Engineer: The target is endoribonuclease YbeY from Actinomycetota: MAKSNNTLNVVFVDEQKEPSTELTVRNEEIVGLATAVLDEEGLSDRLIEVNIYFVDEESIANLNAQHMDQIGPTDVLAFPLDDPKKSDNHDEFLLLGDVVICPKVADRQATNHSYEAEISLLLIHGILHLLGYDHAKEDERLIMEKRQQDILQEYGLDKK

The starting minibinder has 78 residues: MERAEVSVEPDYILVRFPESDIEVIIYPDGEVEVRSEDGVVRERLSKGRLLLLRMLRDEDYIRRVARSLLLRAGFRLR

Predicted starting complex, target first:
């Protein structure tokens, strides 16, 4: 099965000022998982771009305050932009949005599984948020969490 | 494919699409103006997205955001 997909463009950039040499994930794993999520959501034939950034605690705390009106750092933020459900033109480029992850917060939160599994969960969570899943209500949260678990299990990432 | 010209200034971000004669101006408060010969349409970005645009300093990302904004405002690129 081919893994190169010219219609999906996943951009990953590590913007951390001092990234840990011990807390690493490979670029191709981030890009591959994000692509797989978009494919599982039926978007592999769309001209879609998704941006994924790793940032420091200070940066994500600033974003959390300005975007969510909340104090302190968080593990992941999603910034949706274009909605593929509002466009049937498959020749149109769409910028789905941005997923911003703080690896240092993710590491602190990875108490019941590996750091890599935590990063994978946050990435799936962020992309589902860009696609319009919401966990503000209980039923929406359960649907989103089930989808996250199904994807993790399919790609062997749920027990690391 | 038209390559937009990006100017990042302290008081605004300007993205010009010269072949389409469209400008997108993003102000520090998140207000966005999409300007053409046909007029000005105003939009708004969240404070978080504005911070993200400036923090990352990624001109290609800025171009893509500006393109999305003008398309949502009803304009078309050539």
């Amino acid at each position: 099965m081919a893994k190169s997909n010219n219609t999906l463009n996943v951009v990953f950039v590590d913007e951390q000022k001092e990234p840990s040499t011990e807390l690493t994930v490979r670029n191709e794993e981030i890009v591959g998982l994000a692509t797989a999520v978009l494919d599982e959501e039926g978007l592999s034939d769309r001209l879609i771009e998704v941006n994924i950034y790793f940032v420091d605690e200070e940066s994500i705390a600033n974003l959390n305050a300005q975007h969510m009106d909340q104090i302190g750092p968080t593990d992941v933020l999603a910034f949706p932009l274009d909605d593929p459900k509002k466009s049937d033109n498959h020749d149109e480029f769409l910028l789905l949005g941005d997923v911003v992850i703080c690896p240092k917060v993710a590491d602190r939160q990875a108490t019941n599984h590996s750091y890599e599994a935590e990063i994978s969960l946050l990435l799936i969570h962020g992309i589902l948020h860009l696609l319009g899943y919401d966990h503000a209500k209980e039923d929406e949260r359960l649907i989103m969490e089930k989808r996250q678990q199904d994807i993790l299990q399919e790609y062997g990432l749920d027990k690391k | 494919m038209e390559r937009a010209e990006v100017s990042v200034e302290p008081d605004y971000i300007l993205v010009r699409f010269p072949e389409s004669d469209i400008e997108v101006i993003i102000y520090p408060d998140g207000e966005v103006e999409v300007r053409s010969e046909d007029g000005v349409v105003r939009e708004r970005l969240s404070k978080g997205r504005l911070l993200l645009l400036r923090m990352l300093r990624d001109e290609d990302y800025i171009r893509r955001v500006a393109r999305s904004l003008l398309l949502r405002a009803g304009f078309r690129l050539r």

What is the site like?

Analyst: It combines the target's hydrophobic Tyr53, Leu63, Phe79, Leu81 and Leu95 with acidic Glu49, Asp82 and Asp98 and polar Ser59 and Asn62. All structures and binding outcomes here are computed, not measured. The starting binder has no reliably predicted placement.

Engineer: The first round mutates the binder with Arg49Tyr, Tyr61Arg and Ser68Tyr. What happens?

Analyst: The trio is predicted to improve binding and becomes the incumbent, the design that further mutations build on. A defined interface appears. Tyr49 lies against target Phe79 and Leu81 and hydrogen-bonds to Asp98. Arg61 forms salt bridges with target Glu49 and Asp98, while Tyr68 meets target Leu94 and Leu95 and hydrogen-bonds to Asp82. All three look complementary, and they arrive together, so none takes sole credit.

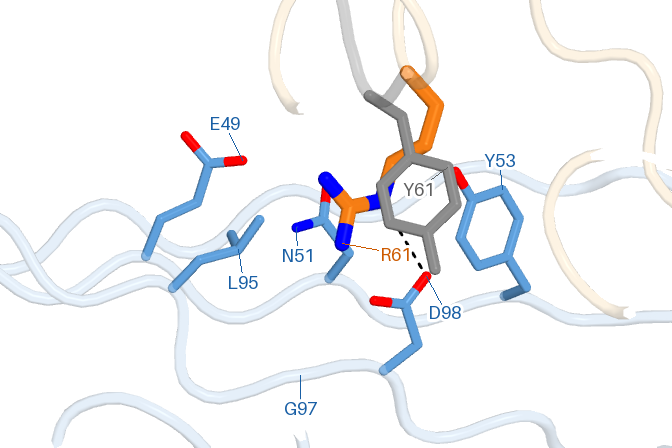
Tyr61Arg, with the old side chain gray, the new one orange, and target residues including Glu49 and Asp98 blue. These views use one predicted model apiece and draw its polar contacts as dashes; the text counts only contacts that most of the models share.

Engineer: Next, Tyr49Arg, Arg64Val and Tyr68Phe?

Analyst: They come out far behind in the prediction, with no dependable placement. Removing both tyrosine hydroxyls and Arg64's salt bridge to target Glu49 probably strips away polar anchors.

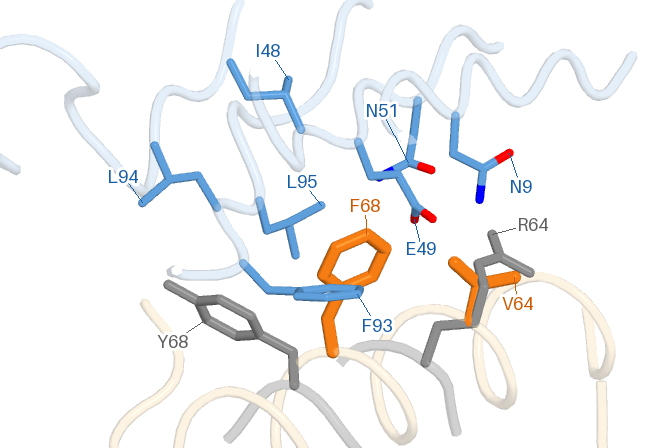
Tyr68Phe and Arg64Val near target Glu49, Asn51 and Leu95.

Engineer: Gly48His with Arg61Phe?

Analyst: This pair is predicted to impair binding severely, leaving the docking uncertain. Phenylalanine cannot replace Arg61's salt bridges, and histidine may crowd target His67 and Phe79, which glycine only grazes.

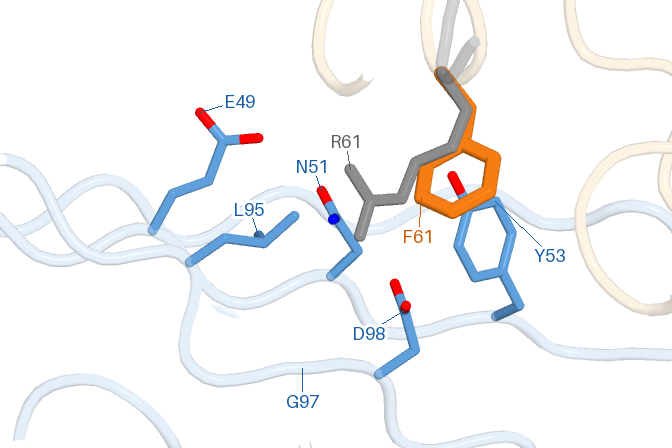
Arg61Phe near target Glu49, Tyr53 and Asp98.

Engineer: What about Gly48Ala and Met55Glu?

Analyst: They come out ahead in the prediction and are kept. Ala48 now rests against target His67. Met55 simply lies against target Asn62 and Leu63, whereas Glu55 hydrogen-bonds to target Ser59 and Asn62 while still touching Leu63. Either the closer fit or the polar pairing could help.

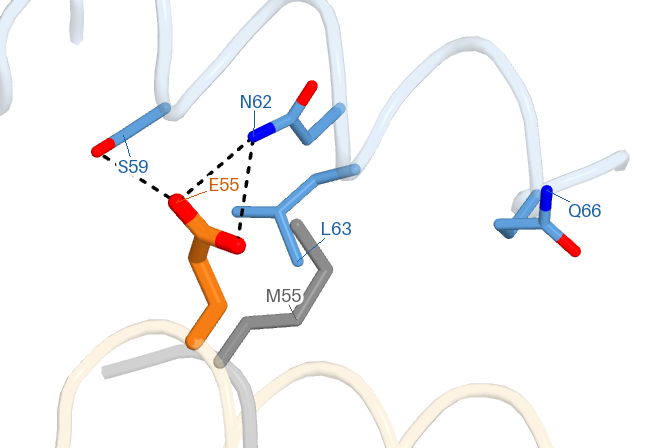
Met55Glu beside target Ser59, Asn62 and Leu63.

Engineer: Arg16Tyr, Leu51Phe and Leu71Glu?

Analyst: The variant is predicted to bind more tightly and takes over as incumbent. Leu51 touches only target Gln66, while the broader phenylalanine also reaches Asn62 and Leu63. That may explain the gain, though it is not isolated. Binder positions 16 and 71 make no consistent contact, and Tyr68 loses target Phe93.

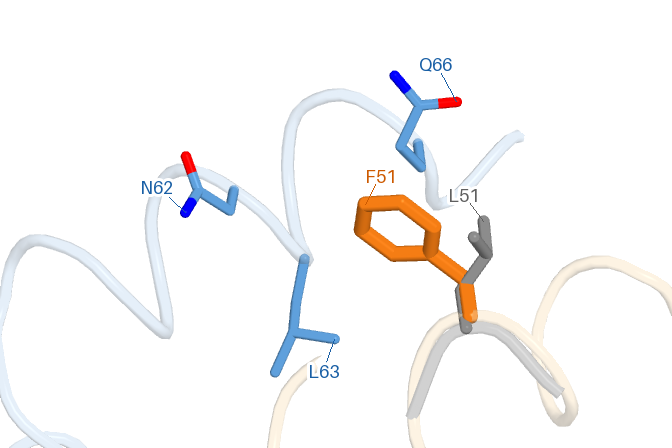
Leu51Phe beside target Asn62, Leu63 and Gln66.

Engineer: Leu45Met, Ala48Glu and Tyr49Ala?

Analyst: These fall far behind in the prediction, without a settled binding mode. Alanine removes Tyr49's ring and its hydrogen bond to target Asp98, and Glu48 may put a charge uncomfortably near target Phe79.

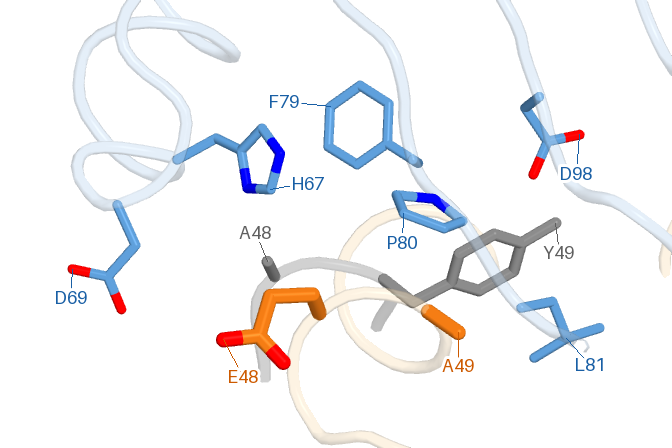
Tyr49Ala and Ala48Glu near target His67, Phe79 and Asp98.

Engineer: How do Glu55Ile, Arg64Val and Tyr68Ser fare?

Analyst: They are predicted to impair binding greatly, and no clear complex emerges. Glu55's hydrogen bonds, Arg64's salt bridge and Tyr68's ring disappear together, plausibly loosening both binder helices from the target.

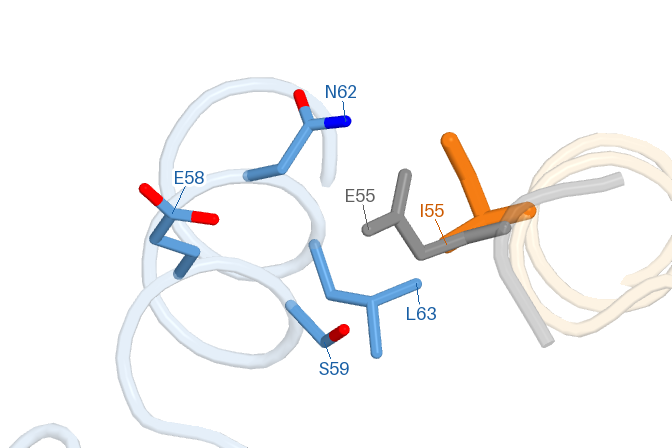
Glu55Ile near target Ser59, Asn62 and Leu63.

Engineer: Leu45Thr, Val65Ile and Tyr68Met?

Analyst: That design is predicted to bind far more weakly. Ile65 fits closer to target Leu95, and Thr45 still only brushes target Leu81. Met68 touches target Phe93 and Leu95 but gives up tyrosine's hold on Leu81 and Asp82, a likely cost. Binder Tyr49 and Phe51 also lose packing.

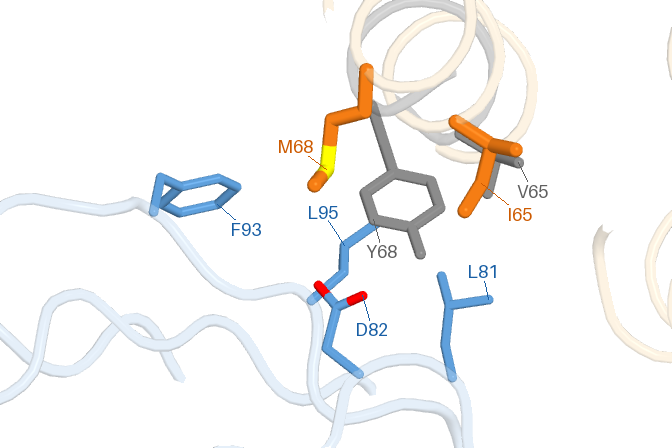
Tyr68Met and Val65Ile near target Leu81, Asp82 and Leu95.

Engineer: And Tyr68Ser alone?

Analyst: It comes out far behind in the prediction. Serine retains the hydrogen bond to target Asp82 and touches Phe93, but leaves Leu81 and Leu95. Other contacts rearrange, and binder Arg61 loses its bridge to target Glu49. A hydroxyl without the ring appears insufficient.

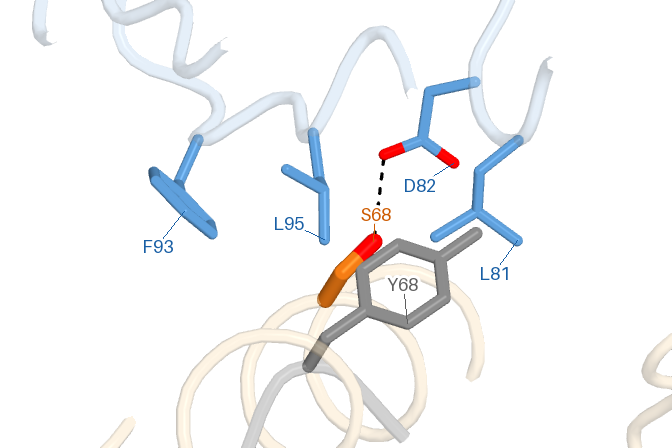
Tyr68Ser beside target Leu81, Asp82, Phe93 and Leu95.

Engineer: Arg35Leu with Arg44Phe?

Analyst: They are predicted to impair binding. Neither strand position holds a contact with the target before or after, so contacts do not explain it.

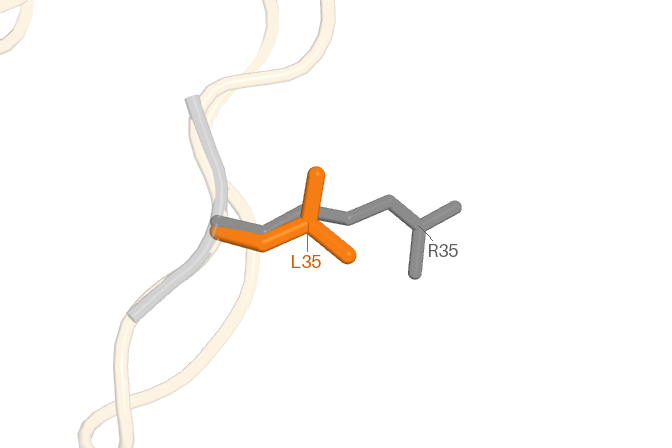
Arg35Leu, with no target residue close enough to draw.

Engineer: Arg61Glu and Arg64Ala?

Analyst: The variant is predicted to bind much more weakly and cannot be placed reliably. Both arginines' salt bridges go, and Glu61 probably repels target Glu49 and Asp98.

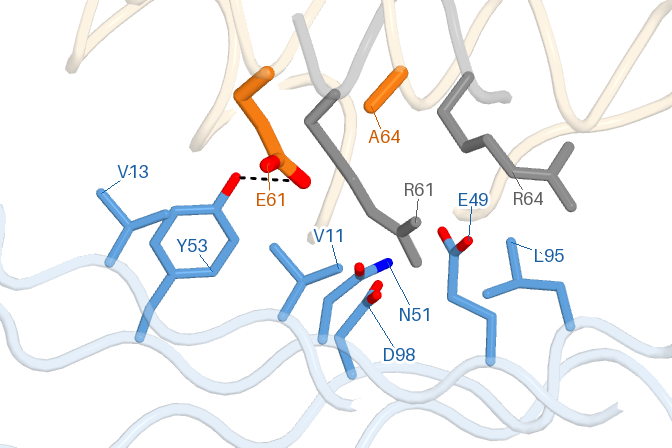
Arg61Glu and Arg64Ala near target Glu49, Asn51 and Asp98.

Engineer: What of Leu45Tyr, Phe51Val and Val65Glu?

Analyst: They land far behind in the prediction, with the orientation unresolved. Valine probably cannot span the target helix as Phe51 does, and Glu65 may bring charge near the target's hydrophobic Leu95.

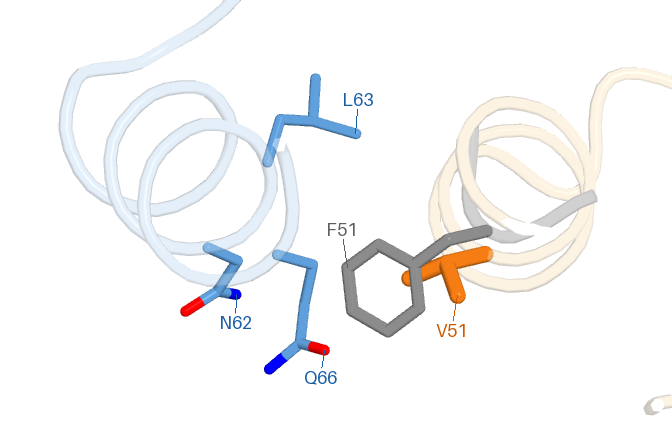
Phe51Val overlaid on the incumbent's pose, near target Asn62, Leu63 and Gln66.

Engineer: Phe51Ala, Glu55Pro and Leu56Glu?

Analyst: These are predicted to impair binding sharply, giving no trustworthy arrangement. Alanine removes the ring, proline drops Glu55's hydrogen bonds and may distort the helix, and glutamate replaces a hydrophobic partner of target Tyr53.

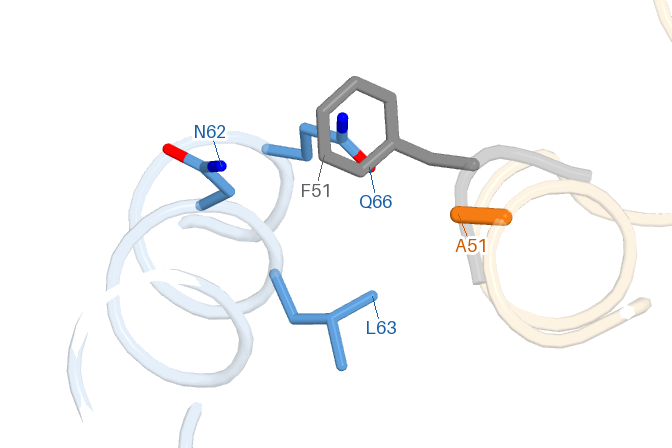
Phe51Ala near target Asn62, Leu63 and Gln66.

Engineer: Glu23Ser by itself?

Analyst: It comes out behind in the prediction. Neither side chain consistently reaches the target from this strand, leaving the cause unclear.

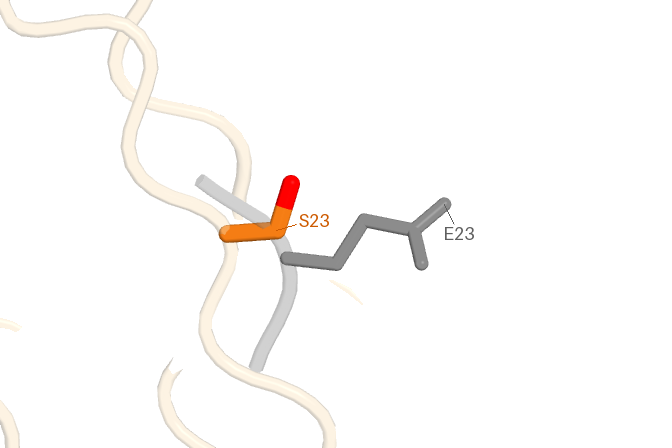
Glu23Ser, with no target residue in drawing range.

Engineer: Leu56Gln, Arg64Tyr and Tyr68Trp?

Analyst: Together they are predicted to impair binding heavily, and the binder finds no definite position. Tyrosine cannot keep Arg64's salt bridge to target Glu49, and polar glutamine may suit target Tyr53 less well than leucine does. Tryptophan keeps position 68 aromatic, but it is bulkier and lacks the hydroxyl that pairs with target Asp82. Any of the three could contribute.

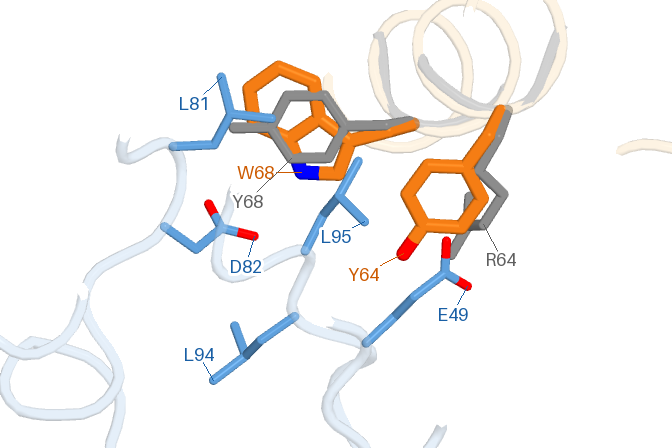
Tyr68Trp and Arg64Tyr overlaid on the incumbent's pose, near target Glu49, Asp82 and Leu95.

Engineer: And Ile26Phe?

Analyst: It is predicted to improve binding and joins the incumbent. This strand position has no regular target contact either way. Elsewhere, binder Leu45, Leu56 and Arg64 gain packing against target Leu81, Val55 and Leu95, respectively, while Phe51 loses target Asn62 and Glu55 loses target Ser59. The ring may act indirectly by adjusting the binder's fold.

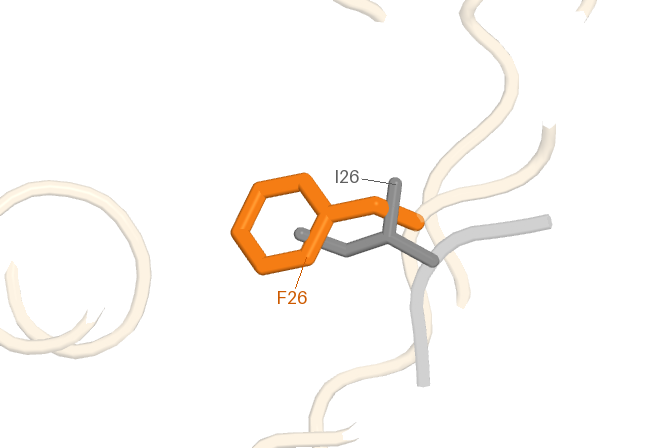
Ile26Phe, with no target residue near enough to show.

Engineer: Glu55Leu?

Analyst: That variant is predicted to bind far more weakly. Leucine touches target Ser59 and Leu63 but cannot make glutamate's hydrogen bond to Asn62, and binder Leu45, Ala48 and Leu56 lose packing. The target helix seems to need a polar partner here.

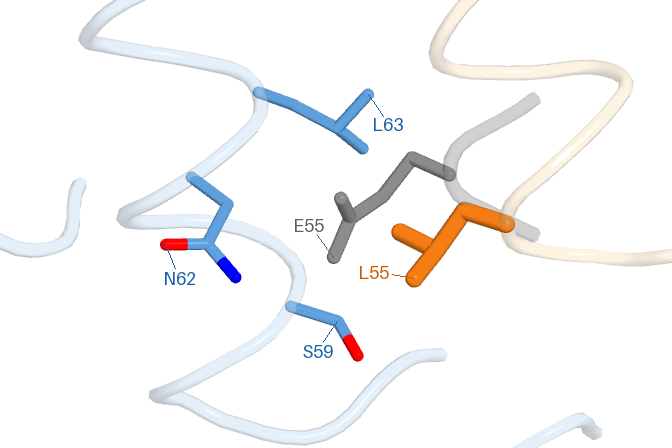
Glu55Leu beside target Ser59, Asn62 and Leu63.

Engineer: Arg61Gln with Arg64Glu?

Analyst: They come out far behind in the prediction, with no convincing placement. Neutral glutamine cannot form salt bridges, and Glu64 would face the like charge of target Glu49.

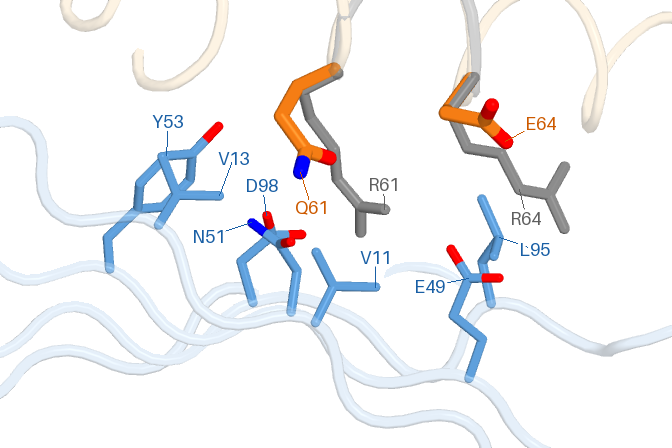
Arg61Gln and Arg64Glu overlaid on the incumbent's pose, near target Glu49 and Asp98.

Engineer: Which design is best overall?

Analyst: The one carrying Ile26Phe, along with Arg16Tyr, Gly48Ala, Arg49Tyr, Leu51Phe, Met55Glu, Tyr61Arg, Ser68Tyr and Leu71Glu. It is predicted to bind far more tightly than the start.

Its sequence is: MERAEVSVEPDYILVYFPESDIEVIFYPDGEVEVRSEDGVVRERLSKAYLFLLRELRDEDRIRRVARYLLERAGFRLR

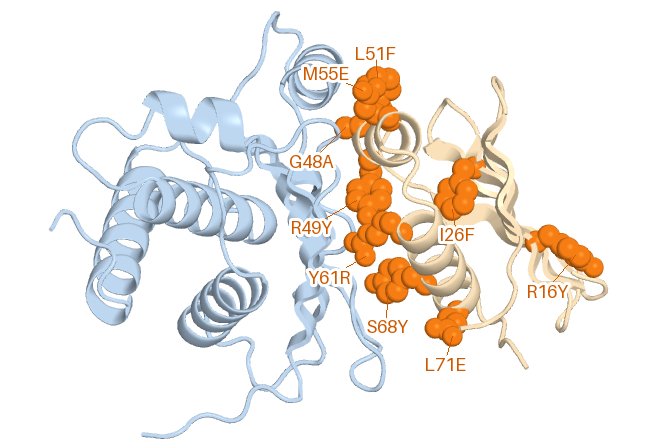
The final complex, with the target pale blue, the binder pale orange and side chains changed from the start as orange spheres.

Engineer: What does this target want from a binder?

Analyst: The predictions favor two helices combining hydrophobic packing with polar anchors. On the first, they favor a small Ala48, Tyr49 against target Phe79, Leu81 and Asp98, and the binder's hydrophobic Phe51, Leu52 and Leu56, with Glu55 hydrogen-bonding to target Asn62. On the second, they favor positive Arg61 and Arg64 facing the target's Glu49 and Asp98 patch, and Tyr68 offering both a ring for the target's leucines and a hydroxyl for its Asp82, which binder Arg72 also pairs with. Away from the interface, phenylalanine is preferred to isoleucine at binder position 26.

The clearest things to avoid are serine at binder position 68 and leucine at 55, each very costly alone in the predictions. Combined mutations also argue against neutralizing or reversing the charges at 61 and 64, removing the rings at 49 and 51, or putting acids beside the target's hydrophobic patches.